# Fitting a Helical Minibinder to an Actinomycetota Regulatory Protein

A lone aspartate stands out on the surface we are looking at, a negative charge among largely hydrophobic strands and their neighboring loops. It belongs to our target, a regulatory protein from Actinomycetota.

Here is the target: MRLPIETSNLTFIVVAPPQPVLDFDSKQPRVDANGQPIFTFGVVALGSEGADIINVKVSTEPKGLVLGGQVKVAGLVATTWAMGDRNGVSFRAERVEVLSGPATKAPVAA

And here is our starting minibinder, 63 residues long: SREEIIRFYIEILEALLKNRRERDRRNIREFLKFLAKQVEAYPSPEFEKLIRELEERYASFAA

Here is the predicted structure of the unmutated complex.
Amino acid sequence: MRLPIETSNLTFIVVAPPQPVLDFDSKQPRVDANGQPIFTFGVVALGSEGADIINVKVSTEPKGLVLGGQVKVAGLVATTWAMGDRNGVSFRAERVEVLSGPATKAPVAA
Amino acid sequence: SREEIIRFYIEILEALLKNRRERDRRNIREFLKFLAKQVEAYPSPEFEKLIRELEERYASFAA
Repeated sequence: MRLPIETSNLTFIVVAPPQPVLDFDSKQPRVDANGQPIFTFGVVALGSEGADIINVKVSTEPKGLVLGGQVKVAGLVATTWAMGDRNGVSFRAERVEVLSGPATKAPVAA
Repeated sequence: SREEIIRFYIEILEALLKNRRERDRRNIREFLKFLAKQVEAYPSPEFEKLIRELEERYASFAA
């Protein structure tokens, strides 16, 4: 079941840089329907109810995602899945935009 | 400020360690290493103590 996530009140901080998604058996890069490589990155989602880590998939390598940076996640969709007696949730975004890096941006004078 | 950013990261790690989710273990470890580097660049006795406490909580969780 696909569940669009409202993100306007959430803050996202990068906790794992993007890496390519690999097929389990072949260890080859997974691609989307358009042949673009799929990447996954880890963020903490901060809301009024606390913090949670999610791994988000996007098509094409996102640029500028560094540990501790703040990002905007657009078009975030959680998809529930079940396979026999196992279940889980996967997260996919249409795009990610870098809002700020970690401390490397803060003290640049002039 | 740098101090405010470090305190923010400490709060994130405290919340994540409170959840104690196995799927988060590796991400918590990597973010803890990142935080330790930030504290090395901006040392203070308070931050060094907080980092040590977070490292002990992670080790207990990961054991």

That aspartate, target Asp52, forms salt bridges with binder Arg21 and Arg23. The binder's first helix lays Phe8, Ile12 and Leu16 across target Ile13, Val44, Leu46 and Ile53, while its second brings Phe31 and Phe34 to target Val15, Leu67 and Gly68.

All structures, and every rise or fall in binding, are computed rather than measured. We compare each mutant with the parent sequence, meaning the best design so far.

## 1. Ala15Gly and Pro43Gly

Together, Ala15Gly and Pro43Gly are predicted to be advantageous, and both enter the parent sequence. Neither glycine keeps steady contact with the target. Elsewhere, binder Arg23 and Arg26 gain hydrogen bonds to target Asn55 and Pro17, while binder Tyr9 loses its bond to target Gly68. The effect looks indirect, perhaps a shift in how the helices sit.

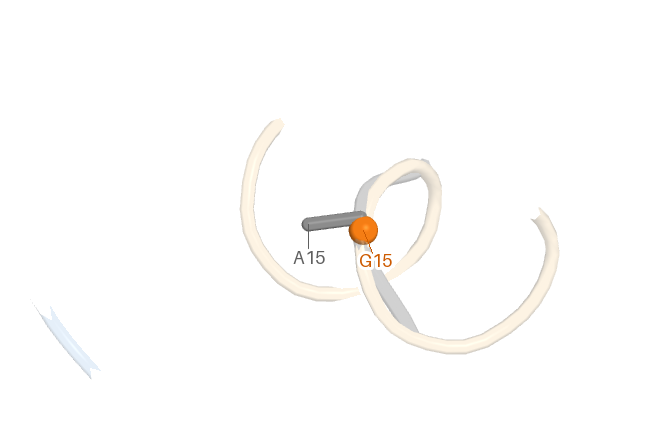
Ala15Gly, with the old binder laid onto the new pose, shows the old side chain in gray and the new in orange; target residues, blue in close-ups, are too distant to appear. Only one of the repeated predictions is pictured each time, with dashes for its possible hydrogen bonds; the text follows the consensus of the predictions, so the two can differ.

## 2. Ile12Val

Ile12Val is computed to be unfavorable. The isoleucine rests against target Val44 and Ile53, and valine is one carbon smaller. The mutant cannot be placed reliably, so the contacts leave the cause open.

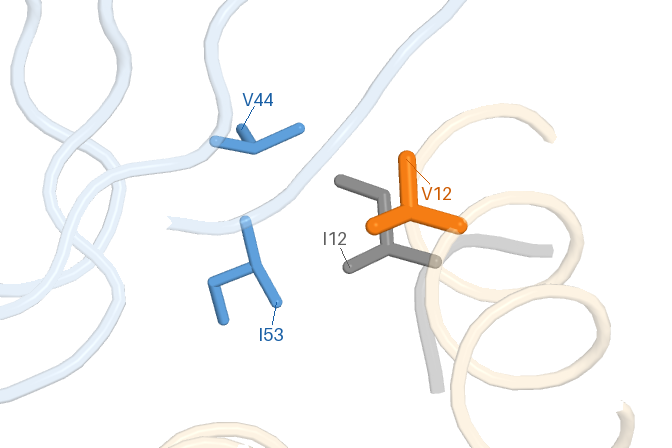
Ile12Val beside target Val44 and Ile53.

## 3. Arg2Asp and Arg26Asn

Pairing Arg2Asp with Arg26Asn is predicted to be very damaging. Binder Arg2 only grazes target Thr104, whereas Arg26 hydrogen-bonds to target Pro17 and Gln19. No dependable complex emerges; lost reach or the more negative charge could be responsible.

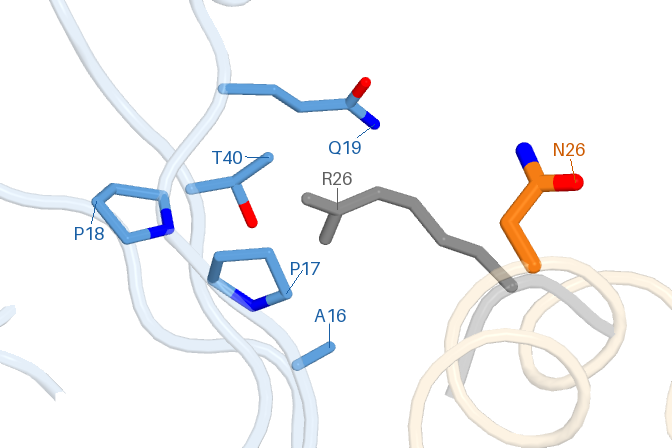
Arg26Asn, overlaid on the parent's pose, near target Pro17 and Gln19.

## 4. Ile5Val, Asn27Leu and Phe34Met

Next come Ile5Val, Asn27Leu and Phe34Met, jointly predicted to be harmful. Leucine cannot reproduce the hydrogen bond from binder Asn27 to target Asn55. The other replacements alter side chains lying against target Ala103 and Leu67, and with the docking uncertain, we cannot apportion blame.

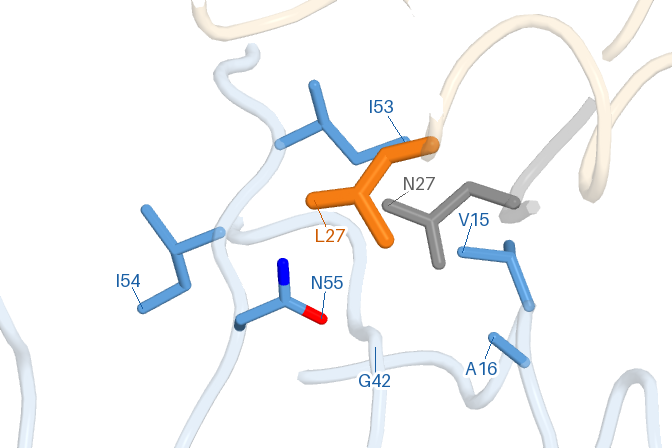
Asn27Leu among target Val15, Ile53 and Asn55.

## 5. Phe8Val, Arg21Met and Arg26Tyr

The mutant carrying Phe8Val, Arg21Met and Arg26Tyr is computed to be strongly unfavorable. Its position is unresolved, but neutral methionine cannot keep the salt bridge to target Asp52. Changed packing at target Leu46 and Pro17 may add to the cost.

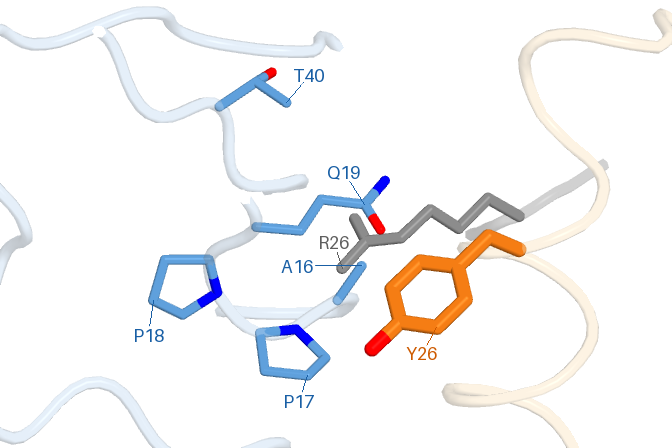
Arg26Tyr near target Pro17, Pro18 and Gln19.

## 6. Phe8Met and Tyr9Leu

Phe8Met with Tyr9Leu is predicted to be very harmful. In the parent sequence, Phe8 leans on target Leu46 and Pro107, while Tyr9 merely brushes target Gly68 and Ala103. Two neighboring rings disappear at once, which may be why no convincing fit appears.

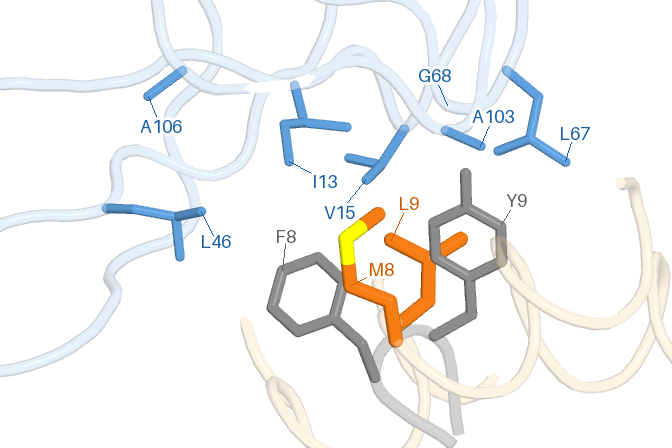
Phe8Met and Tyr9Leu with target Ile13, Leu46, Gly68 and Ala103.

## 7. Ile5Gln, Arg26Pro and Glu30Pro

Combining Ile5Gln, Arg26Pro and Glu30Pro is predicted to be damaging. Binder Arg26 and Glu30 both meet target Pro17 from the second helix, which prolines could distort because they lack a backbone amide hydrogen. Glutamine also makes a hydrophobic contact position polar. We have no trustworthy structure to test either idea.

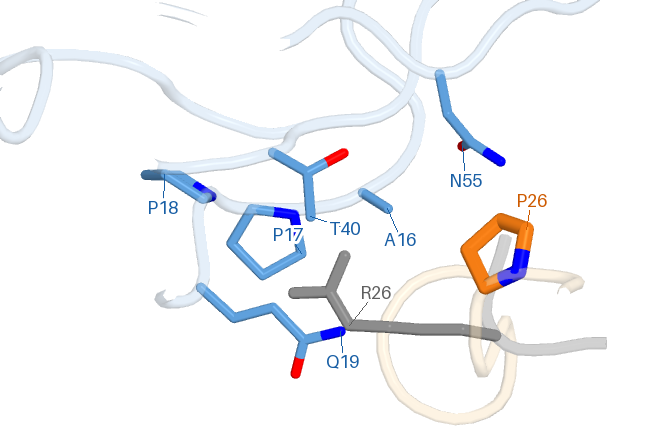
Arg26Pro, superimposed on the parent's pose, near target Ala16, Pro17 and Gln19.

## 8. Ile5Ser and Asn27Phe

Ile5Ser plus Asn27Phe is computed to be highly unfavorable. Serine offers little surface to the target loop from Ala103 to Ala106, and phenylalanine's ring has no polar group for target Asn55. Either loss might explain why the binder finds no clear seat.

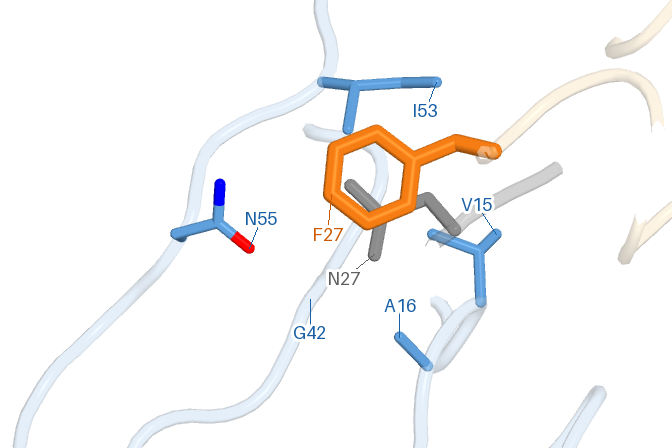
Asn27Phe beside target Val15, Ile53 and Asn55.

## 9. Asn27Tyr

On its own, Asn27Tyr is predicted to be highly advantageous, and we carry it forward. Tyrosine retains the packing against target Val15 and Ile53 and the hydrogen bond to Asn55, and it also reaches target Ala16. A ring with a polar tip seems to suit this mixed patch. Binder Tyr9 regains its bond to target Gly68, although binder Arg23 and Arg26 let go of target Asn55 and Pro17.

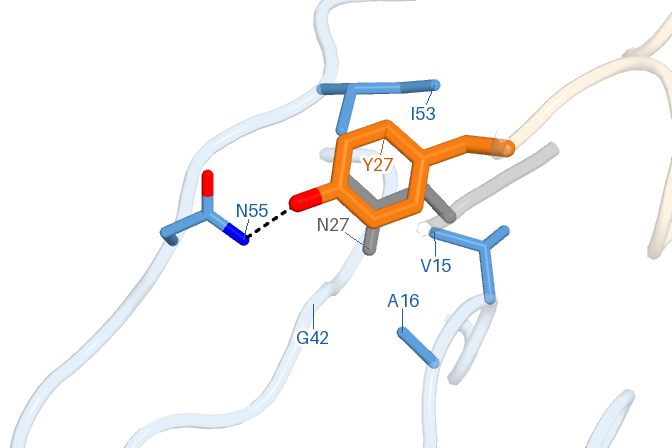
Asn27Tyr with target Val15, Ala16, Ile53 and Asn55.

## 10. Tyr9Leu

Tyr9Leu alone is predicted to be severely damaging. The tyrosine lies against target Gly68 and hydrogen-bonds to its backbone, which glycine leaves accessible. Leucine has neither ring nor hydroxyl, and the modelled docking becomes unreliable, suggesting that this tyrosine is an anchor.

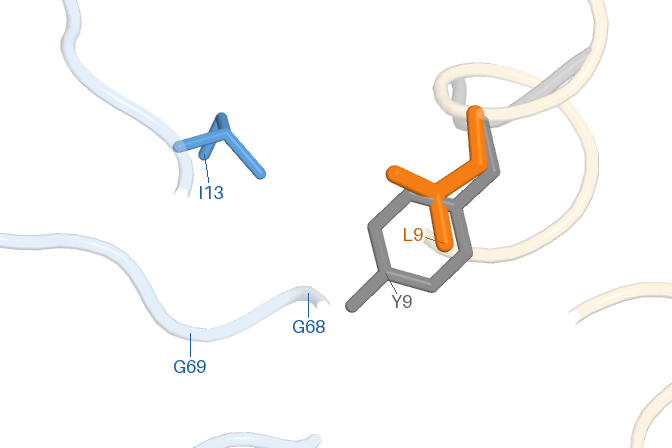
Tyr9Leu, overlaid on the parent's pose, near target Ile13, Gly68 and Gly69.

## 11. Tyr9Phe, Arg23Asp and Phe31Ser

Now take Tyr9Phe, Arg23Asp and Phe31Ser, computed as a set to be very unfavorable. We get no secure placement, and all three are suspects. Phenylalanine lacks the hydroxyl for target Gly68, aspartate may repel target Asp52, and serine removes a ring that covers target Val15.

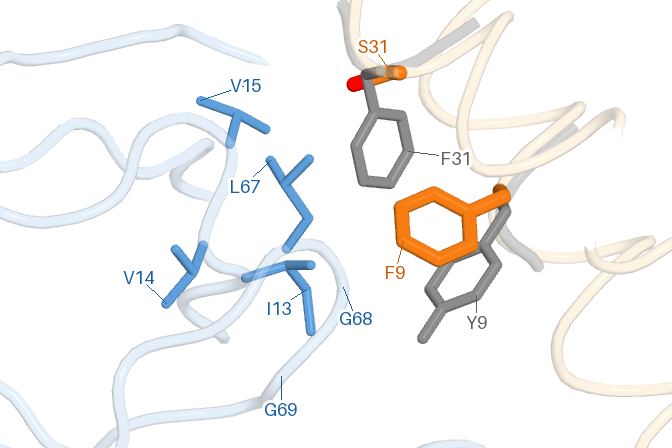
Tyr9Phe and Phe31Ser, set onto the parent's pose, near target Val15, Leu67 and Gly68.

## 12. Phe8Leu and Asn19Arg

Phe8Leu together with Asn19Arg is predicted to be harmful. Leucine still meets target Ile13 and Leu46 but loses Pro107. Arginine keeps the bond to the backbone of target Ala51 and adds a salt bridge to Asp52. Notice that an attractive new contact does not guarantee a better prediction; the contacts do not clearly explain this decline.

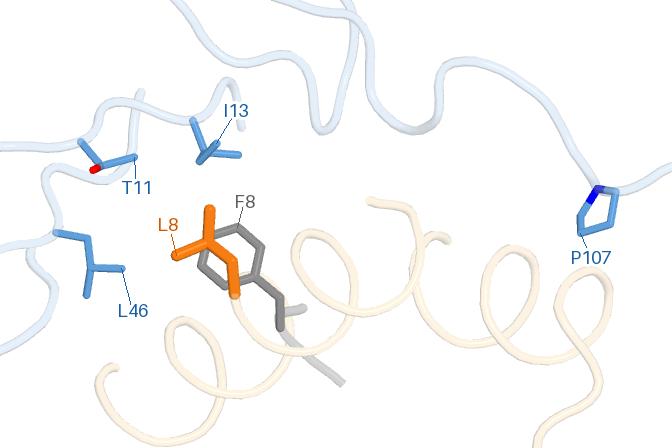
Phe8Leu among target Thr11, Ile13, Leu46 and Pro107.

## 13. Ile5Leu, Leu16Phe and Glu30Val

The combination of Ile5Leu, Leu16Phe and Glu30Val is predicted to be very damaging. Binder Leu16 nestles against target Ala51 and Ile53, where a ring may be too bulky. Without a credible complex, we cannot exclude the other replacements, though Glu30 hardly reaches target Leu67.

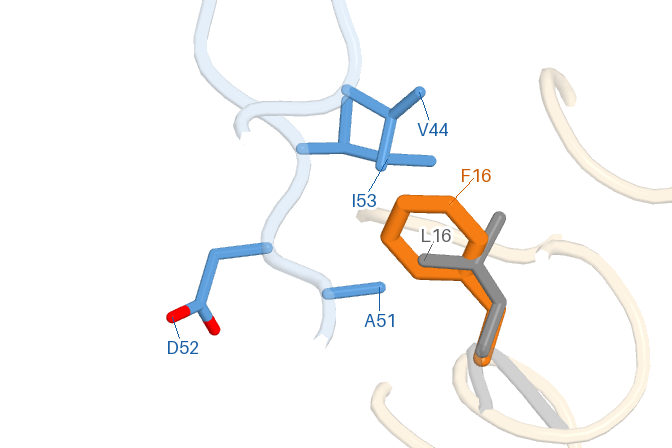
Leu16Phe, superimposed on the parent's pose, beside target Val44, Ala51, Asp52 and Ile53.

## 14. Phe8Asn, Arg23Lys and Phe31Leu

Phe8Asn, Arg23Lys and Phe31Leu are jointly computed to be strongly unfavorable. Polar asparagine is plausibly a poor partner for target Ile13 and Leu46. The binder's hydrogen bond to target Ile53 and its packing against Val15 are also at risk, but the new arrangement is uncertain.

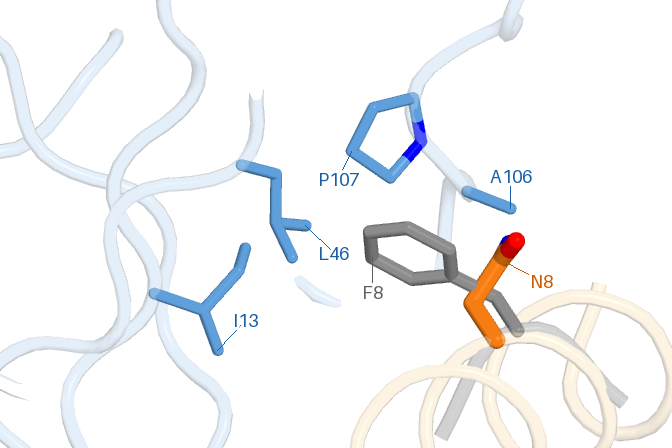
Phe8Asn, laid onto the parent's pose, near target Ile13, Leu46 and Pro107.

## 15. Glu4Lys, Ile5Phe and Leu16Asn

Introducing Glu4Lys, Ile5Phe and Leu16Asn is predicted to be severely harmful. The first two put positive charge and extra bulk near target Lys105 and Ala106, while asparagine replaces a hydrophobic partner of target Ile53. Any of these could contribute, and no well-defined fit remains.

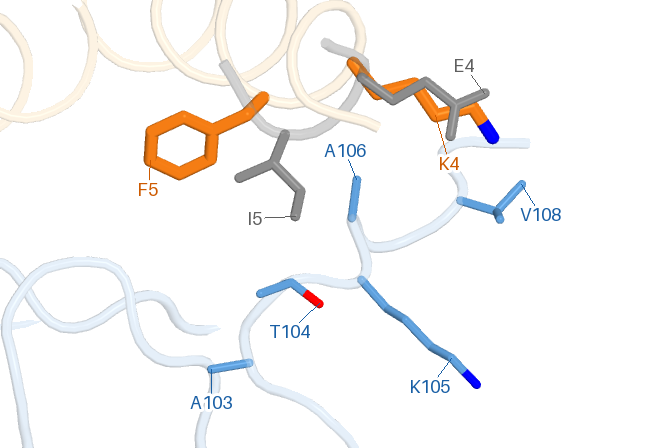
Ile5Phe and Glu4Lys, overlaid on the parent's pose, beside target Thr104, Lys105 and Ala106.

## 16. Arg2Val, Phe8Leu and Ile12Ala

Arg2Val, Phe8Leu and Ile12Ala are together predicted to be helpful, and all three join the parent sequence. Valine reaches target Ala103 and Thr104, where arginine has no lasting contact. Leucine trades target Pro107 for Thr11, and alanine keeps only target Val44. Binder Tyr9 adds a bond to the backbone of target Ala103, while binder Arg23 loses its bond to target Ile53. Smaller side chains may let the helix settle differently, but recall mutants 2 and 12: shrinking these positions is no general recipe.

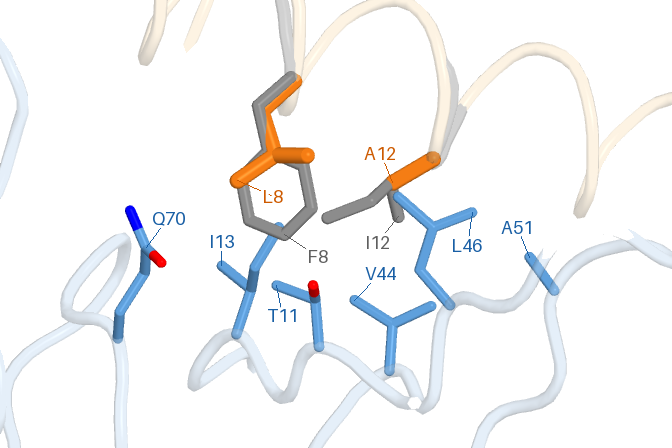
Phe8Leu and Ile12Ala, with the old binder laid onto the new pose, near target Thr11, Ile13, Val44 and Leu46.

## 17. Tyr9Val, Asp24Lys and Phe34Val

The set of Tyr9Val, Asp24Lys and Phe34Val is computed to be highly unfavorable. Valine cannot supply tyrosine's hydrogen bonds to target Gly68 and Ala103, a likely cost given mutant 10. We also reverse a charge beside target Ile53 and remove a ring from target Leu67 and Pro102, and the docking is left in doubt.

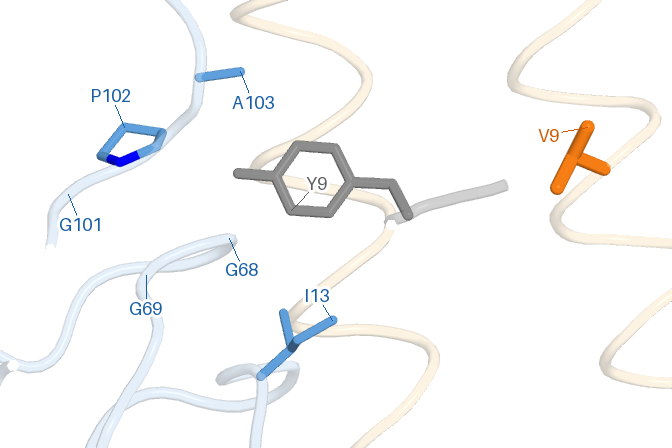
Tyr9Val, set onto the parent's pose, near target Ile13, Gly68 and Ala103.

## What this target wants

Our best design is mutant 16, predicted to bind far better than the start, with a confidently modelled interface. It carries Arg2Val, Phe8Leu, Ile12Ala, Ala15Gly, Asn27Tyr and Pro43Gly.

Here is its sequence: SVEEIIRLYIEALEGLLKNRRERDRRYIREFLKFLAKQVEAYGSPEFEKLIRELEERYASFAA

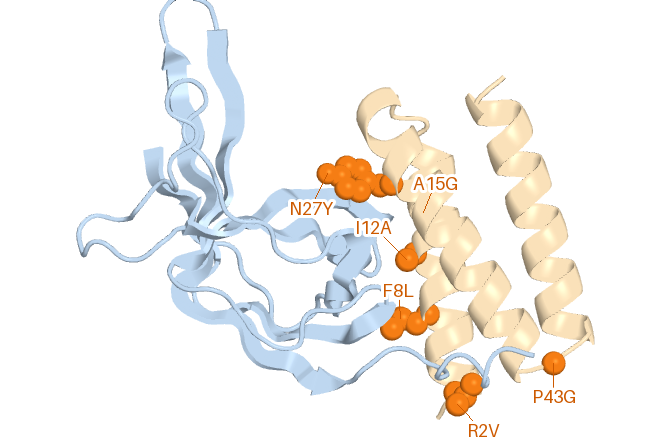
The final complex, with the target pale blue, the binder pale orange and side chains that differ from the start as orange spheres.

Most clearly, the predictions favor two binder tyrosines that both pack and hydrogen-bond, each supported by a single replacement. Tyr9 engages the backbone of target Gly68 and Ala103, and Tyr27 engages target Ile53 and Asn55.

Around them, on less direct evidence, they favor aliphatic Leu8, Ala12 and Leu16 on the target's strands, Val2 and Ile5 against its Ala103 loop, and aromatic Phe31 and Phe34 around its Leu67. Positively charged binder Arg21 pairs with our opening aspartate, target Asp52.

The predictions discourage replacing binder Tyr9, or trimming Ile12 to valine alone. They also disfavor combinations that put polar residues at binder positions 5, 8, 16 or 31, or prolines in the second helix.